# Fitting a minibinder to a B3 domain from Senna tora

How can a small protein hold a surface where exposed backbone, aromatic rings and positive charges lie side by side? A binder must cover nonpolar patches while giving partners to the polar groups it shields from water. That is the problem posed by this site on a B3 domain-containing protein from Senna tora.

Target sequence: MGEANAGRTEPLLLPWEMKRKIQDEMGGFEIKLLLEKQLFPTDLCSKHNRFSIPINKISKEFLREEEKKVLETRSGDGNKLGGIRVKIVDPCLREYDSLLEKWAITSPIYNLTHQWISVVQDNQFQCDDAVQLWSFRVPHDELCFALVVPLRSSDPSDCI

Starting minibinder, 82 residues: MSVYEEIAEYFGLTKKQLKELKKEIKSEGPLFKPNLKGGDRLIIFPNDEIDAVDLAYYGKKELDEKKVERLLKKLKKEYEKR

Backbone model:
């Protein structure tokens, strides 16, 4: 009985091409599945231009303590909020520069803002599409995210 | 006084911003991000995880969280009327 995974239910849903992109091309490490969610209409709306990440549904710690402090800090430039510059890798392995921010008093959320509507458009995301958000680190310990669509083929021919 | 006027008084909205808040809450996917004096940031937005409007505030005002929660509860009722 070669079952070493008793009590472990970690998904084996990271497509091979995404794993190669993260590990081999970007030098990625600490790869973690954070959540799976269905996209809300507000995730698809250019008016909002953000992907919401409900903090109470995140399954793993993914932030350094100093990063948590940055997310709580108001920018000194007036109307800028504190945030962490991150990269997003989409299902077609495209890279985007985005910003991680913390919002909300009643039910705290993180938001990926900046270029999010481009990610939506480039992948033709629809309402109720399920996506997985993965985090990883690249040298020098910079935070990145990957988006995986579990019901879509990982075949590059499905990408434009 | 209405919840809109309570919010305007609490966060220091202008009369124009108060009108914008009233209009925005009735819209699809409300997003209200007024420019406040002193560079404070207020964002009133739909938090889809709780099916309600919520807010983010980054500024010098120390929020009374219980008061803010009561205001958001009242604002949710206005949001549901649209």
């Amino acid at each position: 009985m070669g079952e070493a995974n008793a009590g472990r239910t970690e998904p084996l849903l990271l497509p091979w091409e995404m794993k190669r992109k993260i590990q081999d091309e970007m030098g990625g490490f600490e790869i973690k599945l954070l959540l799976e969610k269905q996209l809300f209409p507000t995730d698809l709306c250019s008016k909002h231009n953000r992907f919401s990440i409900p903090i109470n549904k995140i399954s793993k710690e993914f932030l350094r303590e100093e990063e948590k402090k940055v997310l709580e800090t108001r920018s000194g430039d007036g109307n800028k909020l504190g945030g962490i510059r991150v990269k997003i890798v989409d299902p077609c392995l495209r890279e985007y520069d985005s910003l991680l921010e913390k919002w909300a008093i009643t039910s705290p959320i993180y938001n990926l803002t900046h270029q999010w509507i481009s990610v939506v458009q480039d992948n033709q995301f629809q309402c109720d599409d399920a996506v997985q958000l993965w985090s990883f680190r690249v040298p020098h310990d910079e935070l990145c995210f990957a988006l995986v669509v579990p019901l879509r083929s990982s075949d590059p021919s499905d990408c434009i | 006084m209405s919840v809109y006027e309570e919010i305007a008084e609490y966060f220091g909205l202008t009369k124009k911003q108060l009108k914008e808040l009233k209009k925005e809450i009735k819209s699809e996917g409300p997003l209200f991000k007024p420019n406040l004096k002193g560079g404070d940031r207020l964002i009133i937005f739909p938090n889809d995880e709780i099916d309600a409007v919520d807010l983010a505030y980054y500024g010098k005002k120390e929020l009374d969280e219980k008061k803010v929660e009561r205001l958001l509860k009242k604002l949710k009722k206005e949001y549901e009327k649209r």

All structures and outcomes here are model-based predictions, with no experimental test behind them. Each step makes one or more swaps in the best design so far and is compared with that design.

## 1. N47Q

Problem: N47, in the binder's first strand, hydrogen-bonds to the backbone of target S107. What happens when N47Q lengthens the side chain by one carbon?

Solution: Predicted affinity decreases sharply, and the swap is dropped. The complex has no reliable pose. Glutamine offers the same amide, so reach probably matters here.

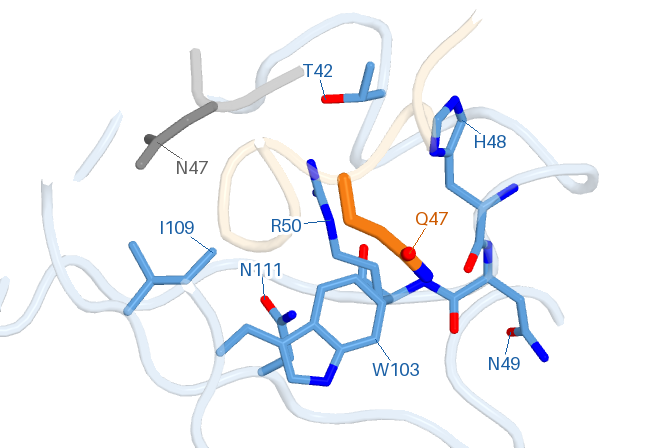
N47Q laid onto the earlier pose near target H48, R50 and W103, with the old side chain gray, the new one orange and target residues blue. Only one of the repeated predictions is pictured each time, with dashes for its possible hydrogen bonds; the description keeps to bonds found in a majority of the models.

## 2. D54K

Problem: D54, in the binder's second strand, touches target A104 and hydrogen-bonds to the T106 side chain and the backbone of T106 and S107. What does D54K do?

Solution: It gives a far poorer predicted binder, with no trustworthy placement. A carboxylate can accept several hydrogen bonds from a loop, a role that lysine's amine is unlikely to fill.

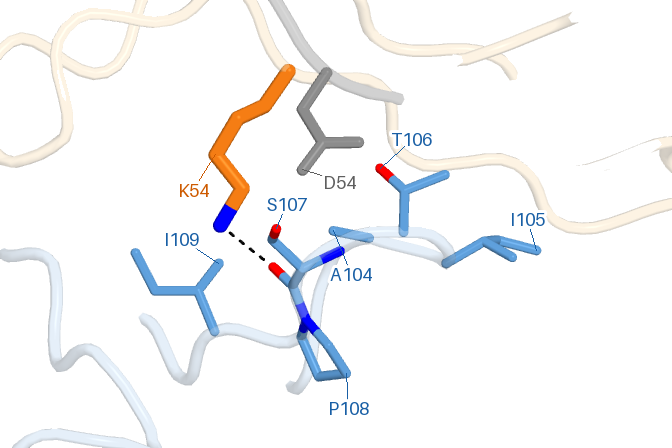
D54K beside the target loop from A104 to S107.

## 3. D48K

Problem: Binder loop residue D48 rests against target F40, hydrogen-bonds to T42 and forms a salt bridge with R50. How does D48K fare?

Solution: The swap is computed to be strongly unfavorable, and the binding pose becomes uncertain. Lysine presumably replaces attraction to the target's R50 with repulsion.

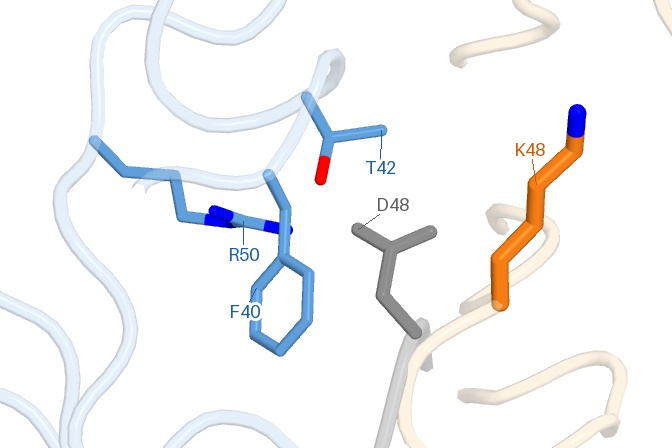
D48K with target F40, T42 and R50.

## 4. G39H

Problem: Binder loop residue G39 only grazes target G78 and N79. What comes of adding a ring through G39H?

Solution: Predicted affinity is essentially unchanged, so glycine stays. Histidine finds no lasting contact, and binder R41 loses touch with target L81. This position seems peripheral.

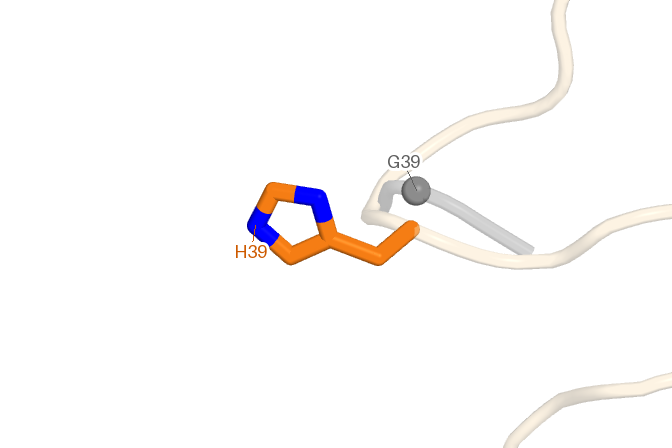
G39H, with the old binder laid onto the new pose and no target residue close enough to draw.

## 5. E24K+G59D

Problem: E24, in the binder's second helix, forms a salt bridge with target K47, while loop residue G59 brushes target R74. What follows from E24K+G59D?

Solution: This is a much poorer predicted binder, and its position on the target is unresolved. Lysine may repel the target's K47, or aspartate may strain a loop suited to glycine. The two effects cannot be separated.

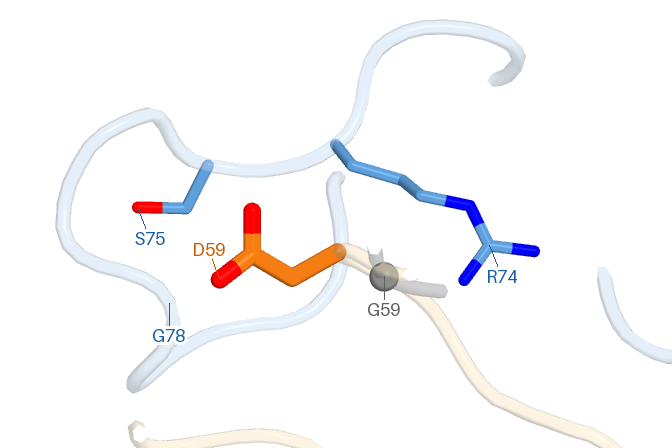
G59D near target R74, S75 and G78.

## 6. N47P

Problem: Binder N47 still has its hydrogen bond to the backbone of target S107. What is the effect of N47P?

Solution: Predicted affinity falls steeply, with no dependable pose. Proline cannot donate that bond and may distort the strand. Together with the glutamine result, this suggests a need for a donor of a particular length.

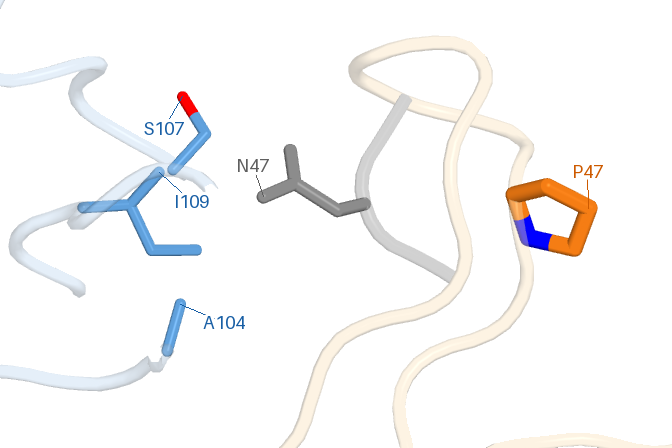
N47P laid onto the earlier pose near target A104, S107 and I109.

## 7. Y58F

Problem: Y58, in the binder's second strand, lies against target R74 and L81 and hydrogen-bonds to the backbone of K102. What happens when Y58F removes its hydroxyl?

Solution: The result is a better predicted binder and becomes the best design so far. F58 gives up the hydrogen bond and the L81 contact, keeps R74 and now meets target W103. Elsewhere, binder V68 gains contact with target I105, while binder E49 leaves target F40. Without its polar anchor, the ring may settle more easily against the arginine and tryptophan.

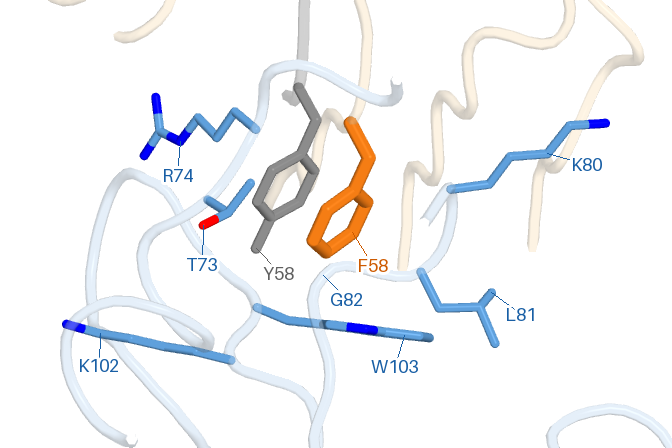
Y58F among target R74, L81, K102 and W103.

## 8. G59Y

Problem: In the design carrying F58, binder G59 makes a backbone-to-backbone hydrogen bond with target R74. How does G59Y affect the complex?

Solution: It is computed to be highly unfavorable, and no convincing pose emerges. Glycine allows close approaches and unusual backbone angles, either of which this bond may need. Step 5 fits that reading, although it includes a second swap.

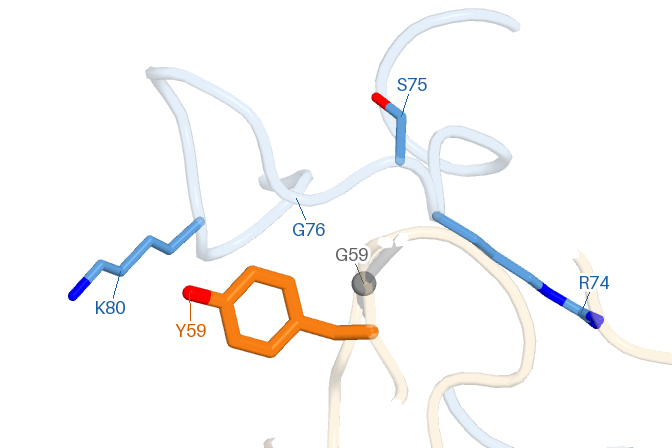
G59Y laid onto the earlier pose beside target R74, S75 and G76.

## 9. I50V+D54N

Problem: Binder loop residue I50 touches target T106. Binder D54 contacts A104 and hydrogen-bonds to the T106 side chain and the backbone from I105 to S107. What does I50V+D54N bring?

Solution: Predicted affinity decreases, and neither swap is kept. V50 touches target S107 instead, and N54 retains only the A104 contact. Binder N47 also loses its hydrogen bond, and F45 and P46 lose some packing. New contacts from binder P30 and E49 evidently do not compensate. The missing carboxylate is a plausible cause, as with D54K, but valine may contribute.

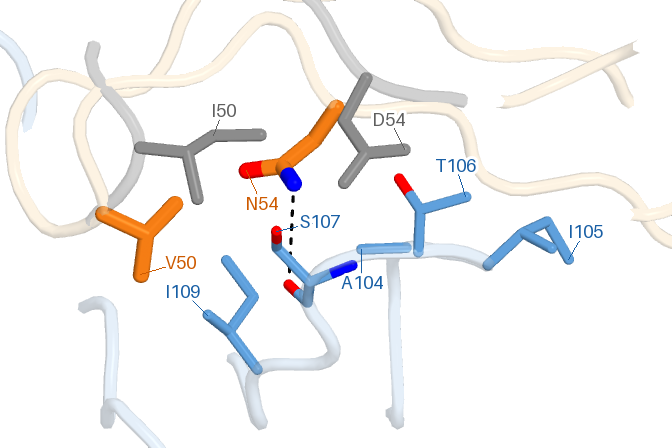
I50V+D54N beside target A104, I105, T106 and S107.

## 10. E49Y

Problem: Binder loop residue E49 touches target P54 and forms a salt bridge with K57. What results when E49Y trades its charge for a ring?

Solution: The swap is computed to be favorable and is carried forward with F58. The salt bridge goes, but Y49 nestles against target F40, S52, P54 and I109. It also hydrogen-bonds to K37 and to both the side chain and backbone of S52. Tyrosine seems well matched to this patch, with a ring to cover the nonpolar part and a hydroxyl for the polar edge.

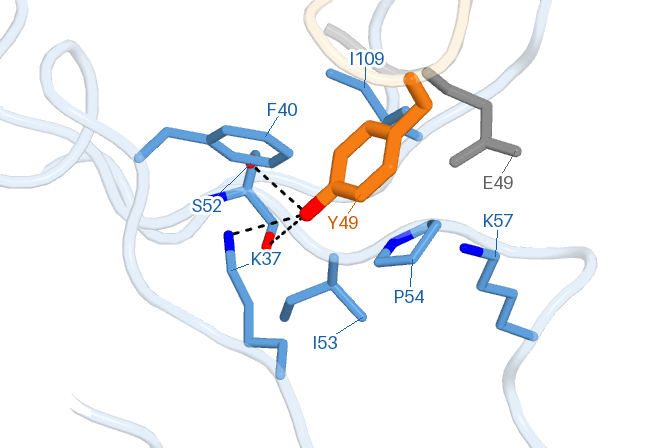
E49Y among target K37, F40, S52, P54, K57 and I109.

## 11. R41K+Y49D

Problem: R41, in the binder's first strand, now touches target L81 and forms a salt bridge with E101. Binder Y49 covers the patch around target F40 and S52. How does R41K+Y49D compare?

Solution: Predicted affinity decreases greatly. K41 keeps L81 but loses the salt bridge. D49 touches target P54, pairs with K57 and hydrogen-bonds to S107, yet gives up tyrosine's other contacts. Binder L55 and F58 also lose packing against target I105 and W103, respectively. Removing the ring probably hurts, given step 10, but the share due to each swap is unknown.

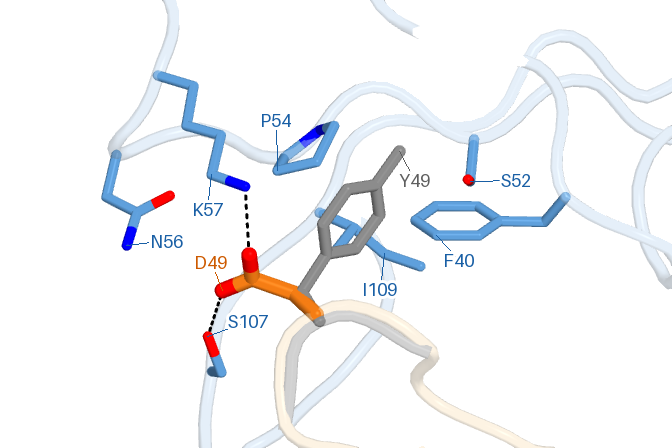
Y49D near target F40, P54, K57 and S107.

## 12. G29N+N47R

Problem: The backbone of binder loop residue G29 hydrogen-bonds to target K47 and H48, and binder N47 bonds to the backbone of target S107. What about G29N+N47R?

Solution: The pair makes a far poorer predicted binder that cannot be placed with confidence. Arginine is long for position 47 and could repel the target's nearby R50, while asparagine may disturb the glycine loop. Either could account for the result.

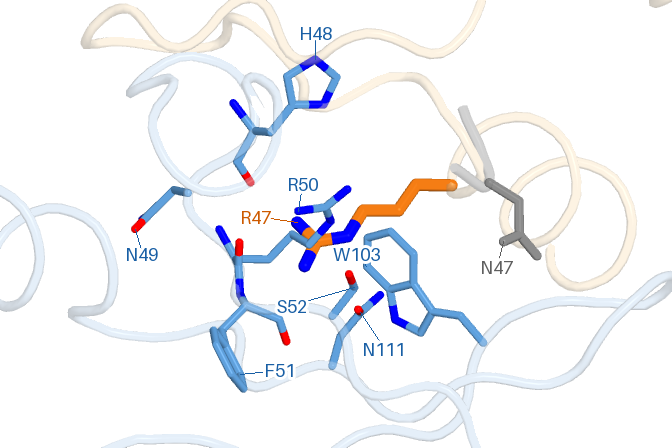
N47R laid onto the earlier pose near target H48, R50 and W103.

## 13. E28P+G29F

Problem: Binder loop residue E28 makes only glancing contact with target K47, next to G29 and its backbone hydrogen bonds. What does E28P+G29F do to this loop's interaction?

Solution: The combination is computed to be very unfavorable, leaving the pose in doubt. Proline restricts the backbone and phenylalanine adds bulk, so either might pull the loop away from target K47 and H48.

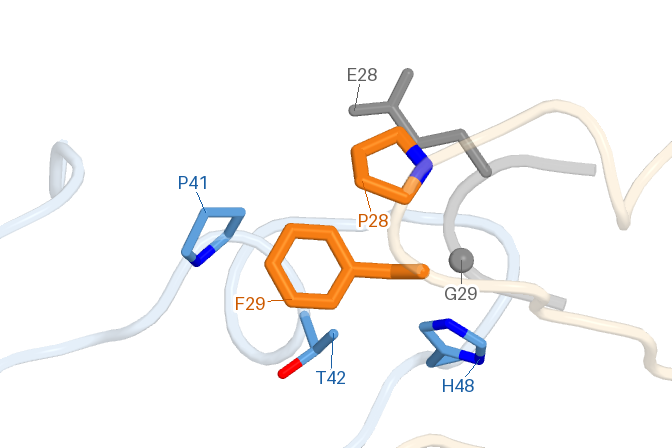
E28P+G29F near target P41, T42 and H48.

## 14. G29F

Problem: With binder E28 left in place, how does G29F alone fare at the backbone contact with target K47 and H48?

Solution: Predicted affinity again drops sharply, without a credible pose. This swap is therefore sufficient for a large loss even without proline. Every variant that replaces G29 does badly, suggesting that the loop relies on glycine's small size or flexibility.

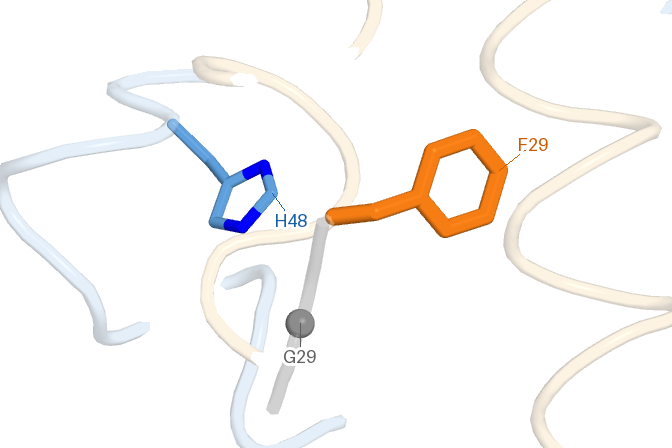
G29F laid onto the earlier pose beside target H48.

## 15. V68L

Problem: V68, in the binder's third helix, leans on target I105. What changes with the larger side chain of V68L?

Solution: Predicted binding stays about level, and valine is retained. Leucine touches the same isoleucine and gains no other partner, so either nonpolar side chain appears adequate.

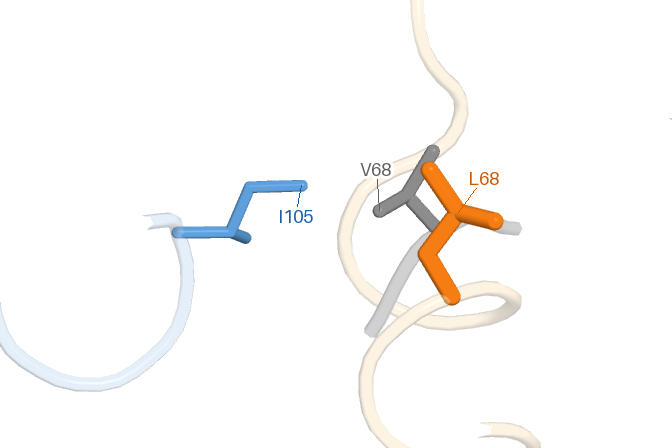
V68L next to target I105.

## 16. E80K

Problem: E80, late in the binder's third helix, has no persistent contact with the target. What does the charge reversal E80K do?

Solution: The swap is computed to be roughly neutral and is not kept. Lysine makes no stable contact either. Unlike position 48, this one probably lies too far from the target for its charge to matter much.

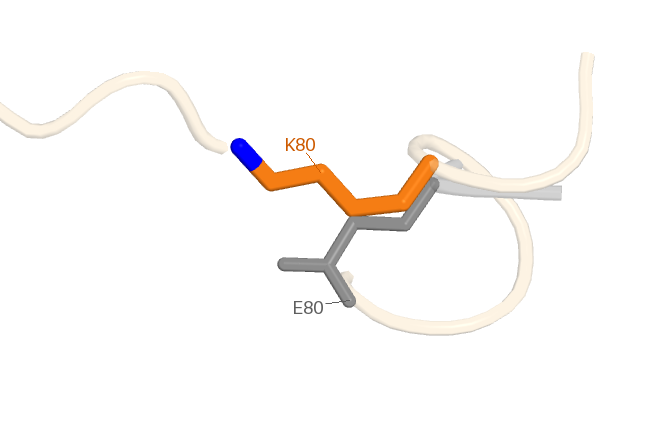
E80K, with no target residue close enough to draw.

## 17. K60D

Problem: Binder loop residue K60 lies against target G76. What is the outcome of K60D?

Solution: Predicted affinity hardly moves, and lysine stays. Aspartate only skims the target loop from R74 to D77. Neither side chain forms a salt bridge, which may explain why both charges are tolerated.

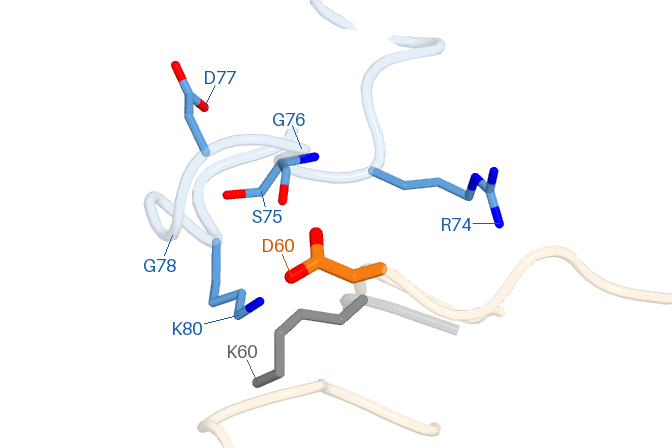
K60D beside target R74, S75, G76 and D77.

## 18. F58W+E69K

Problem: Binder F58 now rests mainly on target W103, while E69, in the binder's third helix, just brushes target I105. What comes of F58W+E69K?

Solution: The pair gives a better predicted binder, and both swaps are kept. W58 contacts target R74 as well as W103, and K69 lies against target I105. Binder E65 also reaches I105, while binder L55 loses its packing there. The broader ring may span arginine and tryptophan more fully, and lysine's carbon chain may help cover the isoleucine. Neither swap is tried alone, so the credit cannot be divided.

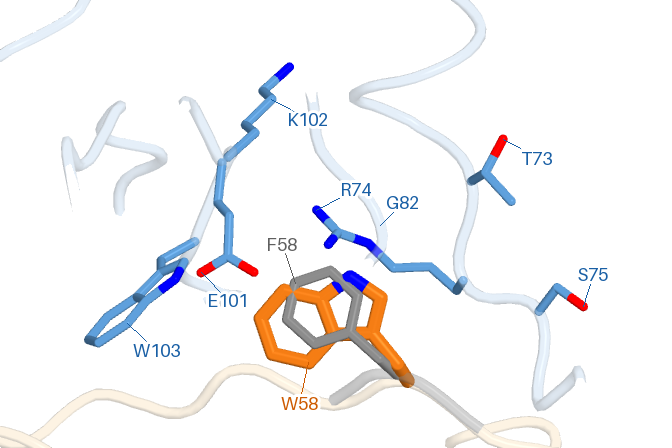
F58W among target R74, K102 and W103.

## What this target wants from a binder

The best design overall comes from step 18 and differs from the start by E49Y+Y58W+E69K. It is a far better predicted binder than the starting design, and its interface is modelled with confidence.

Final sequence: MSVYEEIAEYFGLTKKQLKELKKEIKSEGPLFKPNLKGGDRLIIFPNDYIDAVDLAYWGKKELDEKKVKRLLKKLKKEYEKR

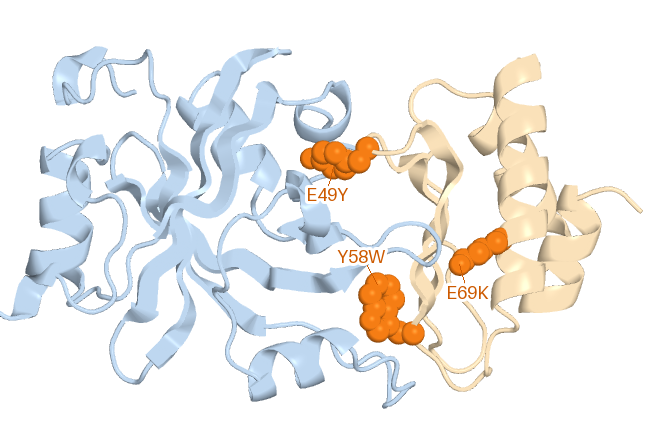
The final complex, with the target pale blue, the binder pale orange and the side chains that differ from the start as orange spheres.

The predictions favor keeping short polar side chains at three binder positions: N47 for the target's S107 backbone, D48 for T42 and R50, and D54 for the loop from I105 to S107. They also favor glycine at binder positions 29 and 59, where the backbone itself bonds to the target. Binder E24 and R41 form salt bridges with target K47 and E101, though neither is tested alone.

Predicted gains come with well-placed rings. Tyrosine at binder position 49 combines packing around target F40, P54 and I109 with hydrogen bonds to K37 and S52. At binder position 58, phenylalanine is preferred to tyrosine beside target R74 and W103, and tryptophan does better still when accompanied by K69. Binder I43, F45 and A56, never varied, add nonpolar cover for W103, while the third helix covers target I105.

The predictions argue against lysine in place of either anchoring aspartate, a longer side chain or proline at position 47, and bulk at the two contacting glycines. The swaps tried at binder positions 39, 60, 68 and 80 make little computed difference.